Editing an antibody Fv against an archaeal DUF424 domain-containing protein

The target was a DUF424 domain-containing protein from Archaea.

Target sequence: MPQLSRKEKGSEIVITICDSELFGENFQEGDVKLEIDESFYGGEEATVDECLDALKEATIANMVGSIVEHAIEIGYVDPENVLEVEGVPHAQMARL

Starting Fv, numbered sequentially along each chain: VH: EVQLVQSGAEVKKPGESLKISCKGSGYSSRSSLYGWVRQMPGKGLEWMGIIDSGLSEMRYSPSFQGQVTISADKSISTAYLQWSSLKASDTAMYYCARPGILFEGFTFWGQGTLVTVSS VL: DIVMTQSPDSLAVSLGERATINCKSSQSVYHDFFGGNLLAWYQQKPGQPPKLLIYWASTRASGVPDRFSGSGSGTDFTLTISSLQAEDVAVYYCQQADIRLSTFGQGTKVEIK

A model of the two together, with the target as the first chain:
Amino acid sequence: MPQLSRKEKGSEIVITICDSELFGENFQEGDVKLEIDESFYGGEEATVDECLDALKEATIANMVGSIVEHAIEIGYVDPENVLEVEGVPHAQMARL
Amino acid sequence: EVQLVQSGAEVKKPGESLKISCKGSGYSSRSSLYGWVRQMPGKGLEWMGIIDSGLSEMRYSPSFQGQVTISADKSISTAYLQWSSLKASDTAMYYCARPGILFEGFTFWGQGTLVTVSS
Amino acid sequence: DIVMTQSPDSLAVSLGERATINCKSSQSVYHDFFGGNLLAWYQQKPGQPPKLLIYWASTRASGVPDRFSGSGSGTDFTLTISSLQAEDVAVYYCQQADIRLSTFGQGTKVEIK
């Protein structure tokens, strides 16, 4: 189940989306680490559609897990910019 | 393997135009963000600006706004830094650089392009 | 713009001794994006591009020896080389690493005493 967090600060809308079953896990392949800190990623359970709607507003987004493939499908994430560590996809989006 | 390969050294005269390039390859060749950093001879690093090649959005340091043009062609994974009229004070090493996907700072750096502007 | 000020401008340290470089920002570099400080450290040797050493104030970049460490928060940051080696002779830069508007410190030259 993805969890969605939305934070506003000034002109920033920061969206984090992470599957709840990944919280507290650490993944590593070689020198590449992906650490899932619940204090950063924790939020409310949300549907895929709710997560994609939130991404529309985002000035910064950080996505881990199942949502990444959905973000690729709607063109928010370039599949070549996805970091995958131990089968866990991670992607970020930032508007300049 | 991630690489940023810049165009070769340039020797120019004041008033001439110039466009230098930075081509990404490997994992980063599909990245959308390219930054430019100036280093004048014997001086420190200066952040010039950044471009998102996918969205054609750019930001400039106030010191460089209106002084240079940053552009990109995503189809060939290439970013550009351009002057319409060079000055002697533009003599410097110019680096392209990009963050990794964690936006951690400049993880990848090109080899630099030395630009010499003299009469 | 956030001004990044390094101290000292140059530093001479005996081989095997600790080197400490300070970096102070004119404003907090804490950013809600990652819940952390957007502060990076770079090493630059003559004739080479800079190399990222530390990001997010304290996270060591891939392949960087563990004698390099970063610390600090808010506006005051430190790069420490716990046991200086000959290959560590370089200029070191801090950076406020916001992708929308970033600034470098003026640099600190580290030499062997």
């Amino acid at each position: 189940m993805p969890q969605l967090s939305r934070k506003e600060k000034g002109s920033e809308i920061v969206i984090t989306i992470c599957d709840s079953e990944l919280f507290g896990e650490n993944f590593q392949e070689g020198d590449v680490k992906l650490e899932i800190d619940e204090s950063f990623y924790g939020g409310e359970e949300a549907t895929v559609d709710e997560c994609l709607d939130a991404l529309k507003e985002a000035t910064i987004a950080n996505m881990v897990g199942s949502i990444v493939e959905h973000a690729i499908e709607i063109g928010y994430v370039d599949p070549e910019n996805v970091l995958e560590v131990e089968g866990v996809p991670h992607a970020q989006m930032a508007r300049l | 393997e991630v690489q940023l390969v810049q165009s070769g050294a340039e020797v120019k005269k004041p008033g001439e135009s110039l466009k230098i390039s930075c081509k990404g390859s490997g994992y980063s060749s599909r990245s959308s963000l390219y930054g430019w950093v100036r280093q004048m001879p014997g001086k420190g690093l200066e952040w010039m600006g950044i471009i998102d090649s996918g969205l054609s959005e750019m930001r400039y340091s106030p010191s460089f706004q209106g002084q240079v043009t940053i552009s990109a062609d995503k189809s060939i994974s290439t970013a550009y830094l351009q002057w319409s009229s060079l000055k002697a004070s533009d003599t410097a090493m110019y680096y392209c650089a990009r963050p990794g996907i964690l936006f951690e700072g400049f993880t990848f750096w090109g080899q630099g392009t030395l630009v010499t502007v003299s009469s | 713009d956030i001004v990044m000020t390094q101290s000292p401008d140059s530093l001479a340290v005996s081989l095997g001794e600790r080197a400490t470089i300070n970096c102070k920002s004119s404003q907090s570099v804490y950013h809600d994006f990652f819940g952390g400080n957007l502060l990076a450290w770079y090493q630059q040797k003559p004739g080479q591009p800079p190399k990222l050493l530390i990001y997010w104030a304290s996270t060591r970049a891939s392949g960087v020896p563990d004698r390099f460490s970063g610390s600090g928060s808010g506006t005051d940051f430190t790069l420490t080389i716990s046991s200086l080696q000959a290959e560590d002779v370089a200029v070191y830069y801090c950076q406020q690493a916001d992708i929308r508007l970033s600034t470098f410190g003026q640099g600190t030259k580290v030499e062997i005493k």

All structures were computed, and the effect of each edit was judged from those predictions rather than measured.

The first candidate, VH R30L + VL S62D + VL R100G, was predicted to be deleterious. In the starting design, VH R30 formed salt bridges with target D78 and E80, and VL S62 hydrogen-bonded to target D31. VL R100 paired with target E12 and bonded to the backbone of target T59 and R95. The candidate could not be docked reliably, so its new contacts were unknown. Removing both arginines and putting an acid near target D31 may have spoiled the charge match.

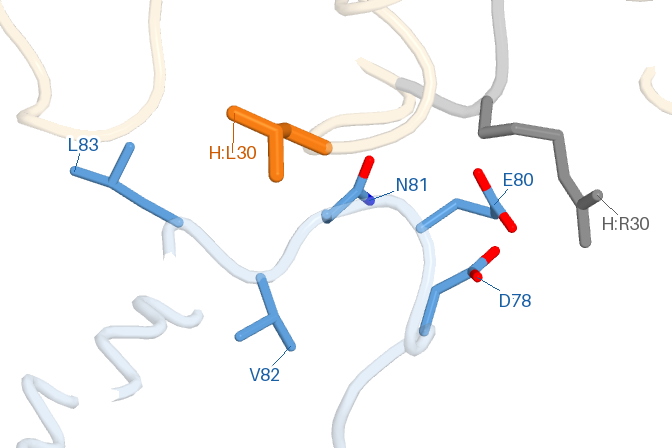
VH R30L, laid onto the earlier pose near target D78, E80 and N81, with the old side chain gray, the new one orange and target residues blue. In every panel, a dashed line is a polar contact in that particular model; some don't hold up in repeat predictions, and the text doesn't count them.

With VH G54H + VH L55F, computed binding went up sharply. In CDR-H2, G54 had made no lasting contact and L55 only grazed target R95. The histidine bonded to the backbone of target G75 and lay against target D78, while the phenylalanine rested on target Y76, M93 and R95. The larger rings probably filled an unused surface, although the pose also shifted and neither edit was tested alone. This candidate became the baseline.

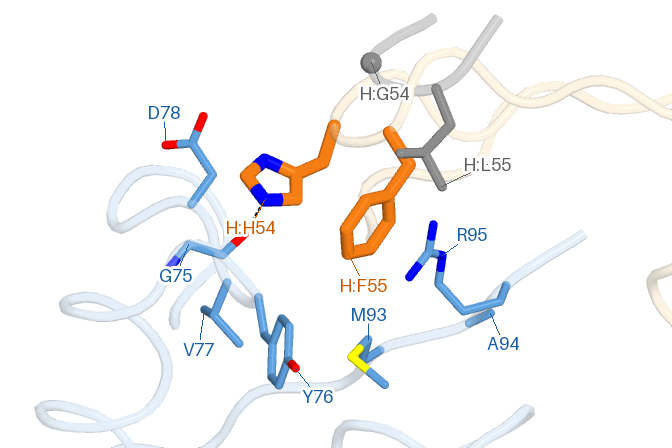
VH G54H and VH L55F with target G75, Y76, D78, M93 and R95.

VH R30N + VH S31D came out far behind in the prediction. In the baseline, these CDR-H1 positions leaned on target L83 and hydrogen-bonded to target Q92, respectively. Afterwards VH N30 merely brushed target N81, and VH D31 made a backbone hydrogen bond to it. The pose moved, and VH Y27 lost target V32 and L83. An added acid may have been poorly suited to a region near target D78 and E80.

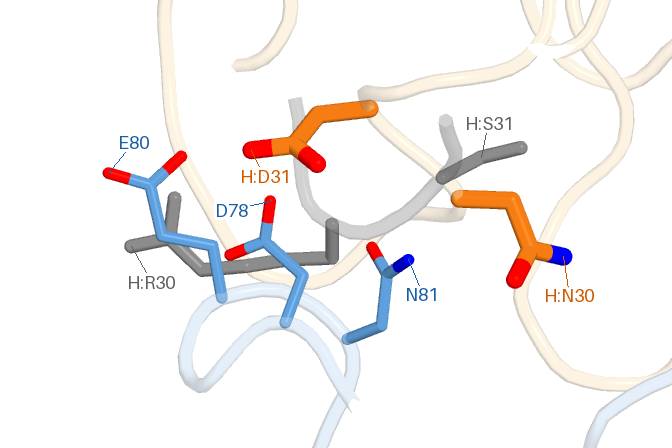
VH R30N and VH S31D near target D78, E80 and N81, with the old binder laid onto the new pose.

Predicted affinity decreased greatly with VH S29R + VH L33I + VH E57N. The new arginine added a salt bridge to target E80, and the isoleucine stayed against target L96. In CDR-H2, however, the neutral asparagine gave up the salt bridge from VH E57 to target R95 and its bond to the target L96 backbone. VH L102 also left target F40. The new charge pair apparently did not make up for these losses.

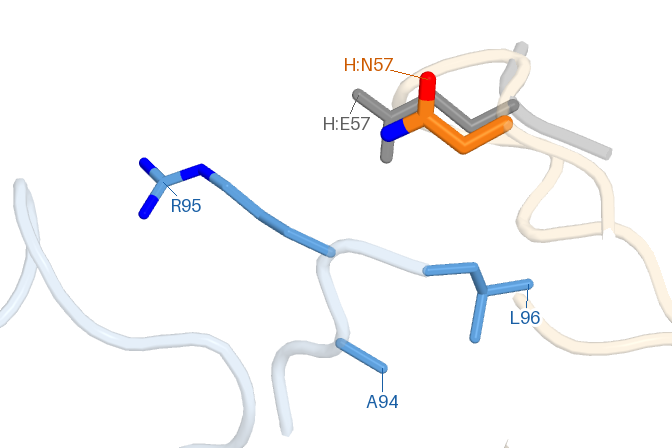
VH E57N beside target A94, R95 and L96.

The candidate VH R30P + VH I101F + VL F33P was predicted to be beneficial. VH position 30 traded side-chain contact with target L83 for a main-chain hydrogen bond with target Q92. In CDR-H3, VH F101 covered target L83, H90 and Q92, and the backbone bond to Q92 passed from position 101 to VH L102, which also gained target I60. In CDR-L1, VL F33 had touched target V14, T16 and F40, whereas the proline lay along target K7, E8, K9, E12 and V14. Proline restricts a loop's backbone and may have helped seat these loops, but the edits' contributions could not be separated. All three were carried into the new baseline.

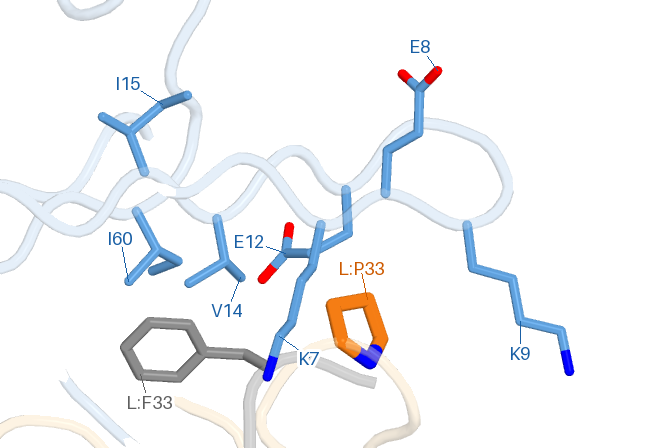
VL F33P with target K7, E8, K9, E12 and V14.

For VH P30L + VH E57G + VH L102I, computed binding went down. VH L30 kept the main-chain bond to target Q92 and added contact with target L83 and H90. VH I102 retained the leucine's contacts and reached target A94. Glycine at VH 57, though, lost the bonds to target R95 and L96, and VH F55 slipped off R95. This loosening of CDR-H2 plausibly outweighed the added packing.

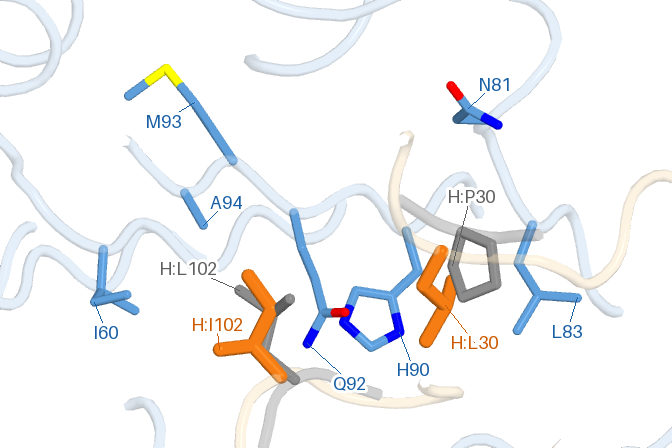
VH P30L and VH L102I with target I60, L83, H90, Q92 and A94.

VH E57W + VH L102I + VL D32K was predicted to be strongly deleterious. The tryptophan spread over target A94, R95 and L96 and bonded to the A94 backbone, but the salt bridge was gone, and VH L33 and D52 lost target L96. The isoleucine added contact with target M93 and A94. In CDR-L1, VL K32 placed a positive charge against target K9, where aspartate had formed a salt bridge. Broader contact seemed a poor exchange for matched charges.

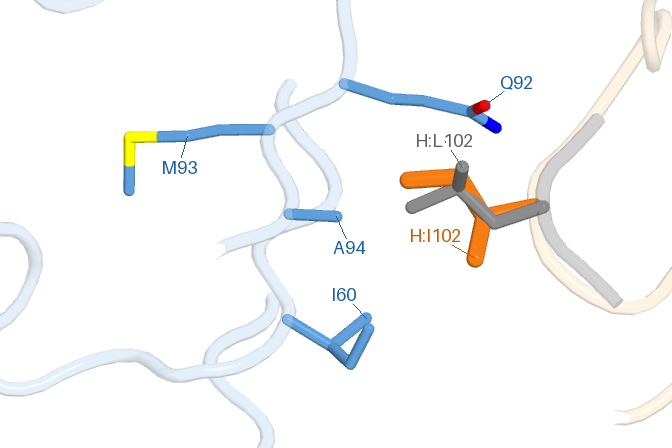
VH L102I with target I60, Q92, M93 and A94.

The edits VH L102R + VL F34Y + VL R100L put the next candidate far behind in the prediction. VH R102 left target I60 and Q92 for F40 and a salt bridge with target D37. VL position 34 moved from target F40 to V14 and I60. In CDR-L3, VL L100 still touched target E12 and L96, but a hydrocarbon side chain could not reproduce arginine's salt bridge and hydrogen bonds. Either CDR3 edit could have accounted for the decline.

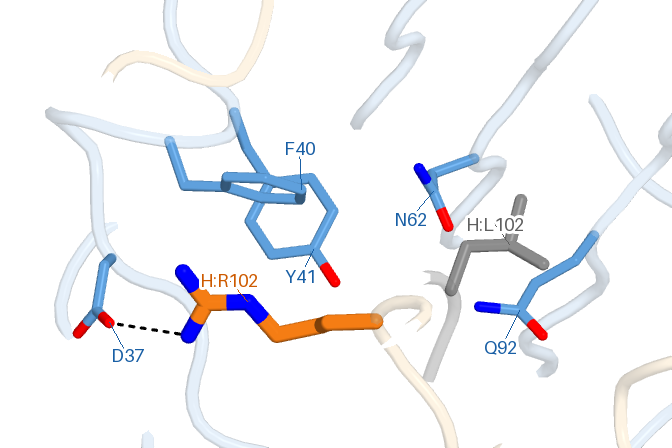
VH L102R with target D37, F40 and Q92, with the old binder laid onto the new pose.

VH F55W + VH E57W + VL P33K caused a large decrease in predicted affinity. VH W55 met the same target residues as the phenylalanine. VH W57 again lost the salt bridge to target R95, and VH L33 and D52 again lost target L96, suggesting that this bulky ring crowded its neighbours. VL K33 no longer reached target K7 and E8, and it brought a like charge close to target K9.

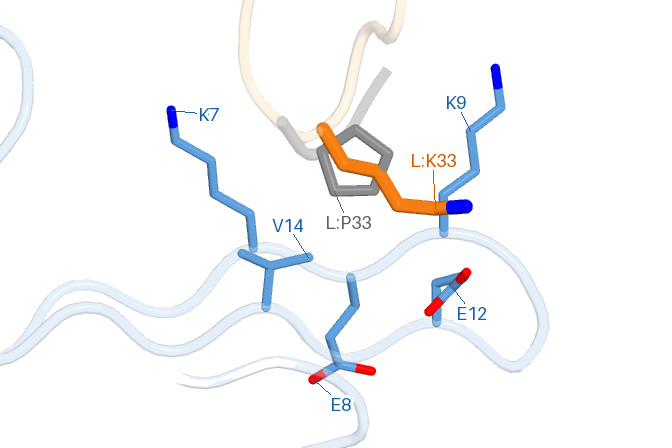
VL P33K with target K7, E8, K9, E12 and V14.

VH S29Y + VH E104T was predicted to be neutral, and the baseline was retained. The CDR-H1 tyrosine only skimmed target E80 through L83, losing the serine's backbone bond to target N81, and framework residue VH S77 lost its bond to target E80. VH position 104 in CDR-H3 had no persistent contact before or after. These peripheral bonds therefore appeared dispensable.

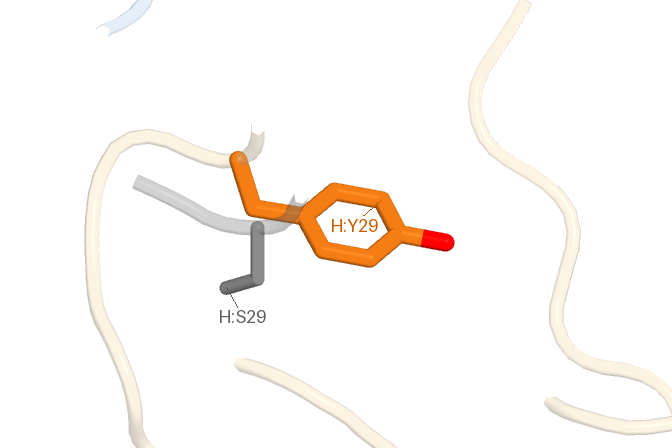
VH S29Y, with no target residue close enough to be drawn.

Computed binding went down steeply with VH M58F + VH R59W. In CDR-H2, position 58 had only marginal contact with target L96 as either residue. VH R59 had both lain against L96 and hydrogen-bonded to its backbone, and tryptophan kept only the packing. Because L96 ended the modelled target chain, a positive hydrogen-bond donor probably suited it better than an aromatic ring.

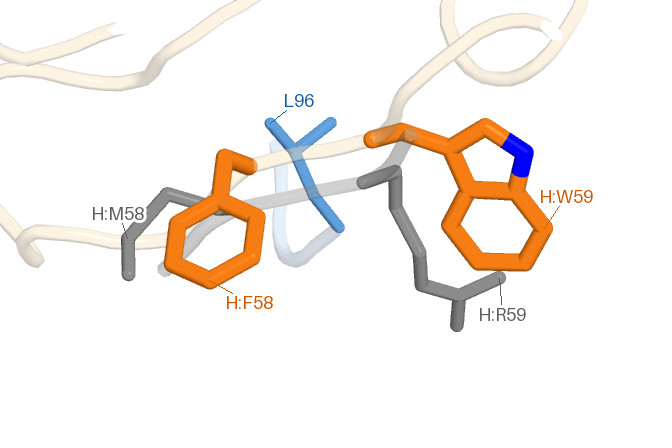
VH M58F and VH R59W beside target L96.

The candidate VH S32W + VH E57D + VH G100S came out far behind in the prediction. In CDR-H1, the serine had scarcely reached target N81, while tryptophan lay on target Y76, V77 and D78 and hydrogen-bonded to D78. VH H54 lost that same aspartate. VH D57 preserved the glutamate's interactions, and VH position 100 lost only a faint contact with target Q92. The contacts did not clearly explain so large a drop, although the tryptophan may have competed with H54.

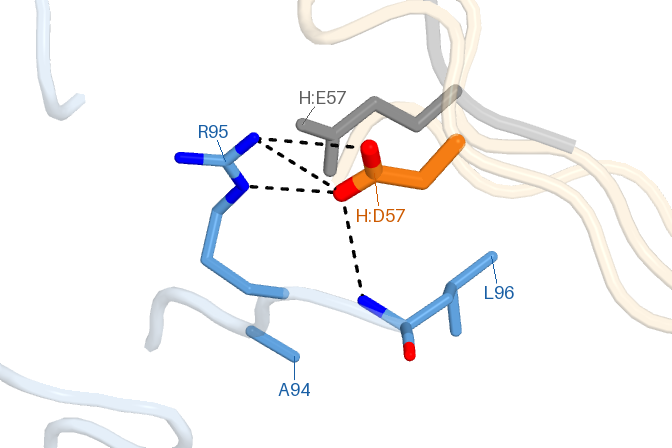
VH E57D beside target A94, R95 and L96.

With VH S29D + VH R59P + VL D32S, predicted affinity decreased markedly. VH D29 kept the backbone bond to target N81. VH P59 stayed against target L96 but had no donor for its backbone, and VL S32 lost the salt bridge to target K9. Both positions had also been changed in earlier unfavorable candidates, consistent with a need for their charged side chains.

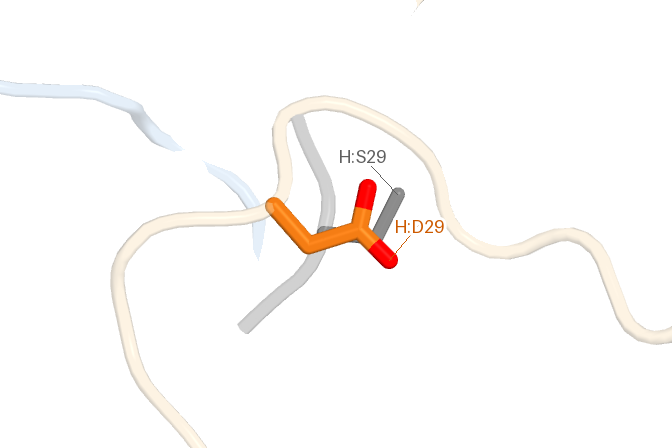
VH S29D, with no target residue near enough to appear.

VH S31G + VH L102D + VH F103T was also predicted to be strongly deleterious. The glycine lost the backbone bond to target N81. VH L102 and F103 had both rested on target I60, but neither polar replacement did, and D102 also lost the backbone bond to target Q92. VL H31 let go of target E12 as well. The tip of CDR-H3 seemed to need hydrophobic bulk to hold this patch.

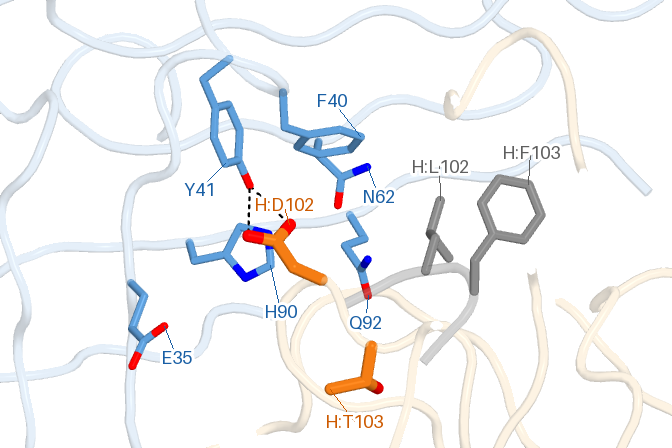
VH L102D and VH F103T near target F40, Y41, N62, H90 and Q92, with the old binder laid onto the new pose.

For VH S32Y + VH I51T + VL R100S, computed binding fell a long way. The tyrosine gained target V77, D78 and N81, including a bond to the D78 backbone, but VH H54 lost D78 as it had with tryptophan at position 32. VH position 51 remained at the fringe of target L96. VL S100 kept none of the arginine's interactions with target E12, T59, R95 and L96, which was probably the heaviest cost.

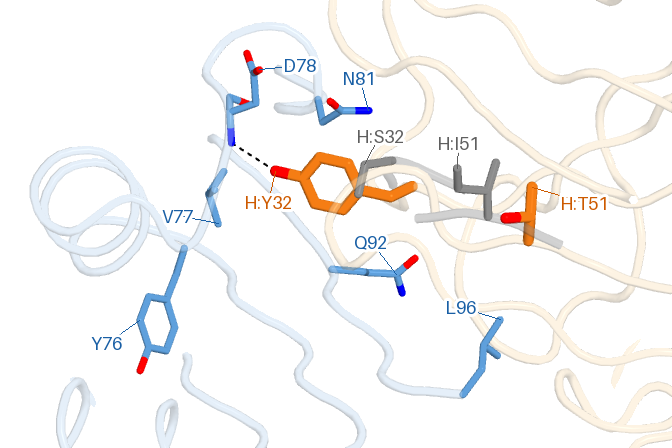
VH S32Y and VH I51T with target V77, D78, N81 and L96.

VH H54M + VH F55E came out behind in the prediction. The methionine only brushed target G75 through D78, without histidine's hydrogen bond. The glutamate abandoned target Y76, M93 and R95, and the neighbouring VH E57 lost its hold on target R95 and L96. This supported the inference that the ring pair helped seat CDR-H2 as a whole.

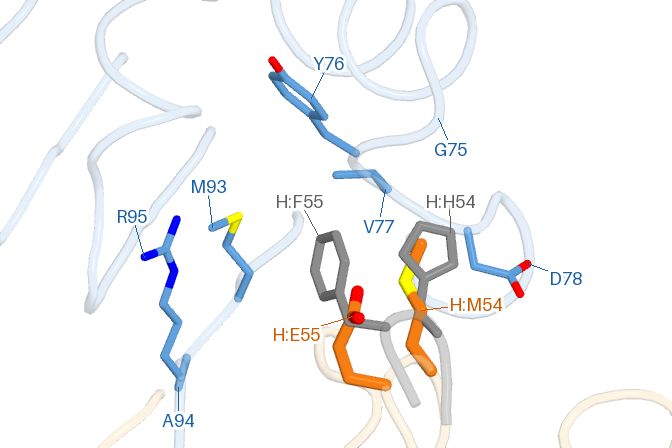
VH H54M and VH F55E with target G75, Y76, D78, M93 and R95.

The best design overall carried VH R30P + VH G54H + VH L55F + VH I101F + VL F33P. It came out far ahead of the starting Fv in the prediction, with a confidently modelled interface.

Final sequence: VH: EVQLVQSGAEVKKPGESLKISCKGSGYSSPSSLYGWVRQMPGKGLEWMGIIDSHFSEMRYSPSFQGQVTISADKSISTAYLQWSSLKASDTAMYYCARPGFLFEGFTFWGQGTLVTVSS VL: DIVMTQSPDSLAVSLGERATINCKSSQSVYHDPFGGNLLAWYQQKPGQPPKLLIYWASTRASGVPDRFSGSGSGTDFTLTISSLQAEDVAVYYCQQADIRLSTFGQGTKVEIK

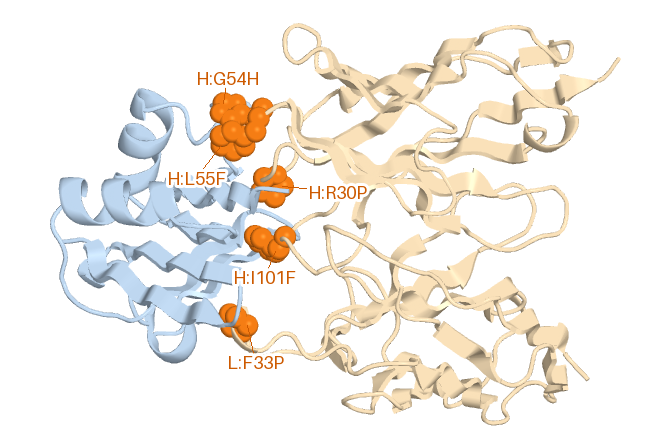
The final complex, with the target pale blue, the binder pale orange and the side chains that differ from the start as orange spheres.

Since edits were always tested in groups, the preferences at single positions remained inferences. The predictions favored a binder that enclosed the end of the target chain, with VH L33, VH I50 and VL I99 against target L96, an acid at VH 57 for target R95, and arginine at VH 59 for the L96 backbone. They also favored arginine at VL 100 for target E12 and nearby backbone groups, and aspartate at VL 32 for target K9.

Around those charges, the predictions favored histidine at VH 54 by target G75 and D78, and phenylalanine at VH 55 over target Y76, M93 and R95. Hydrophobic VH F101, L102 and F103 covered target L83, H90, Q92 and I60, while prolines suited VH 30 and VL 33. VH 29 and 104 appeared tolerant. The changes to avoid, on these predictions, were removing the paired charges, putting large aromatics at VH 32, 57 or 59, and making the CDR-H3 tip polar, even when a replacement made new contacts of its own.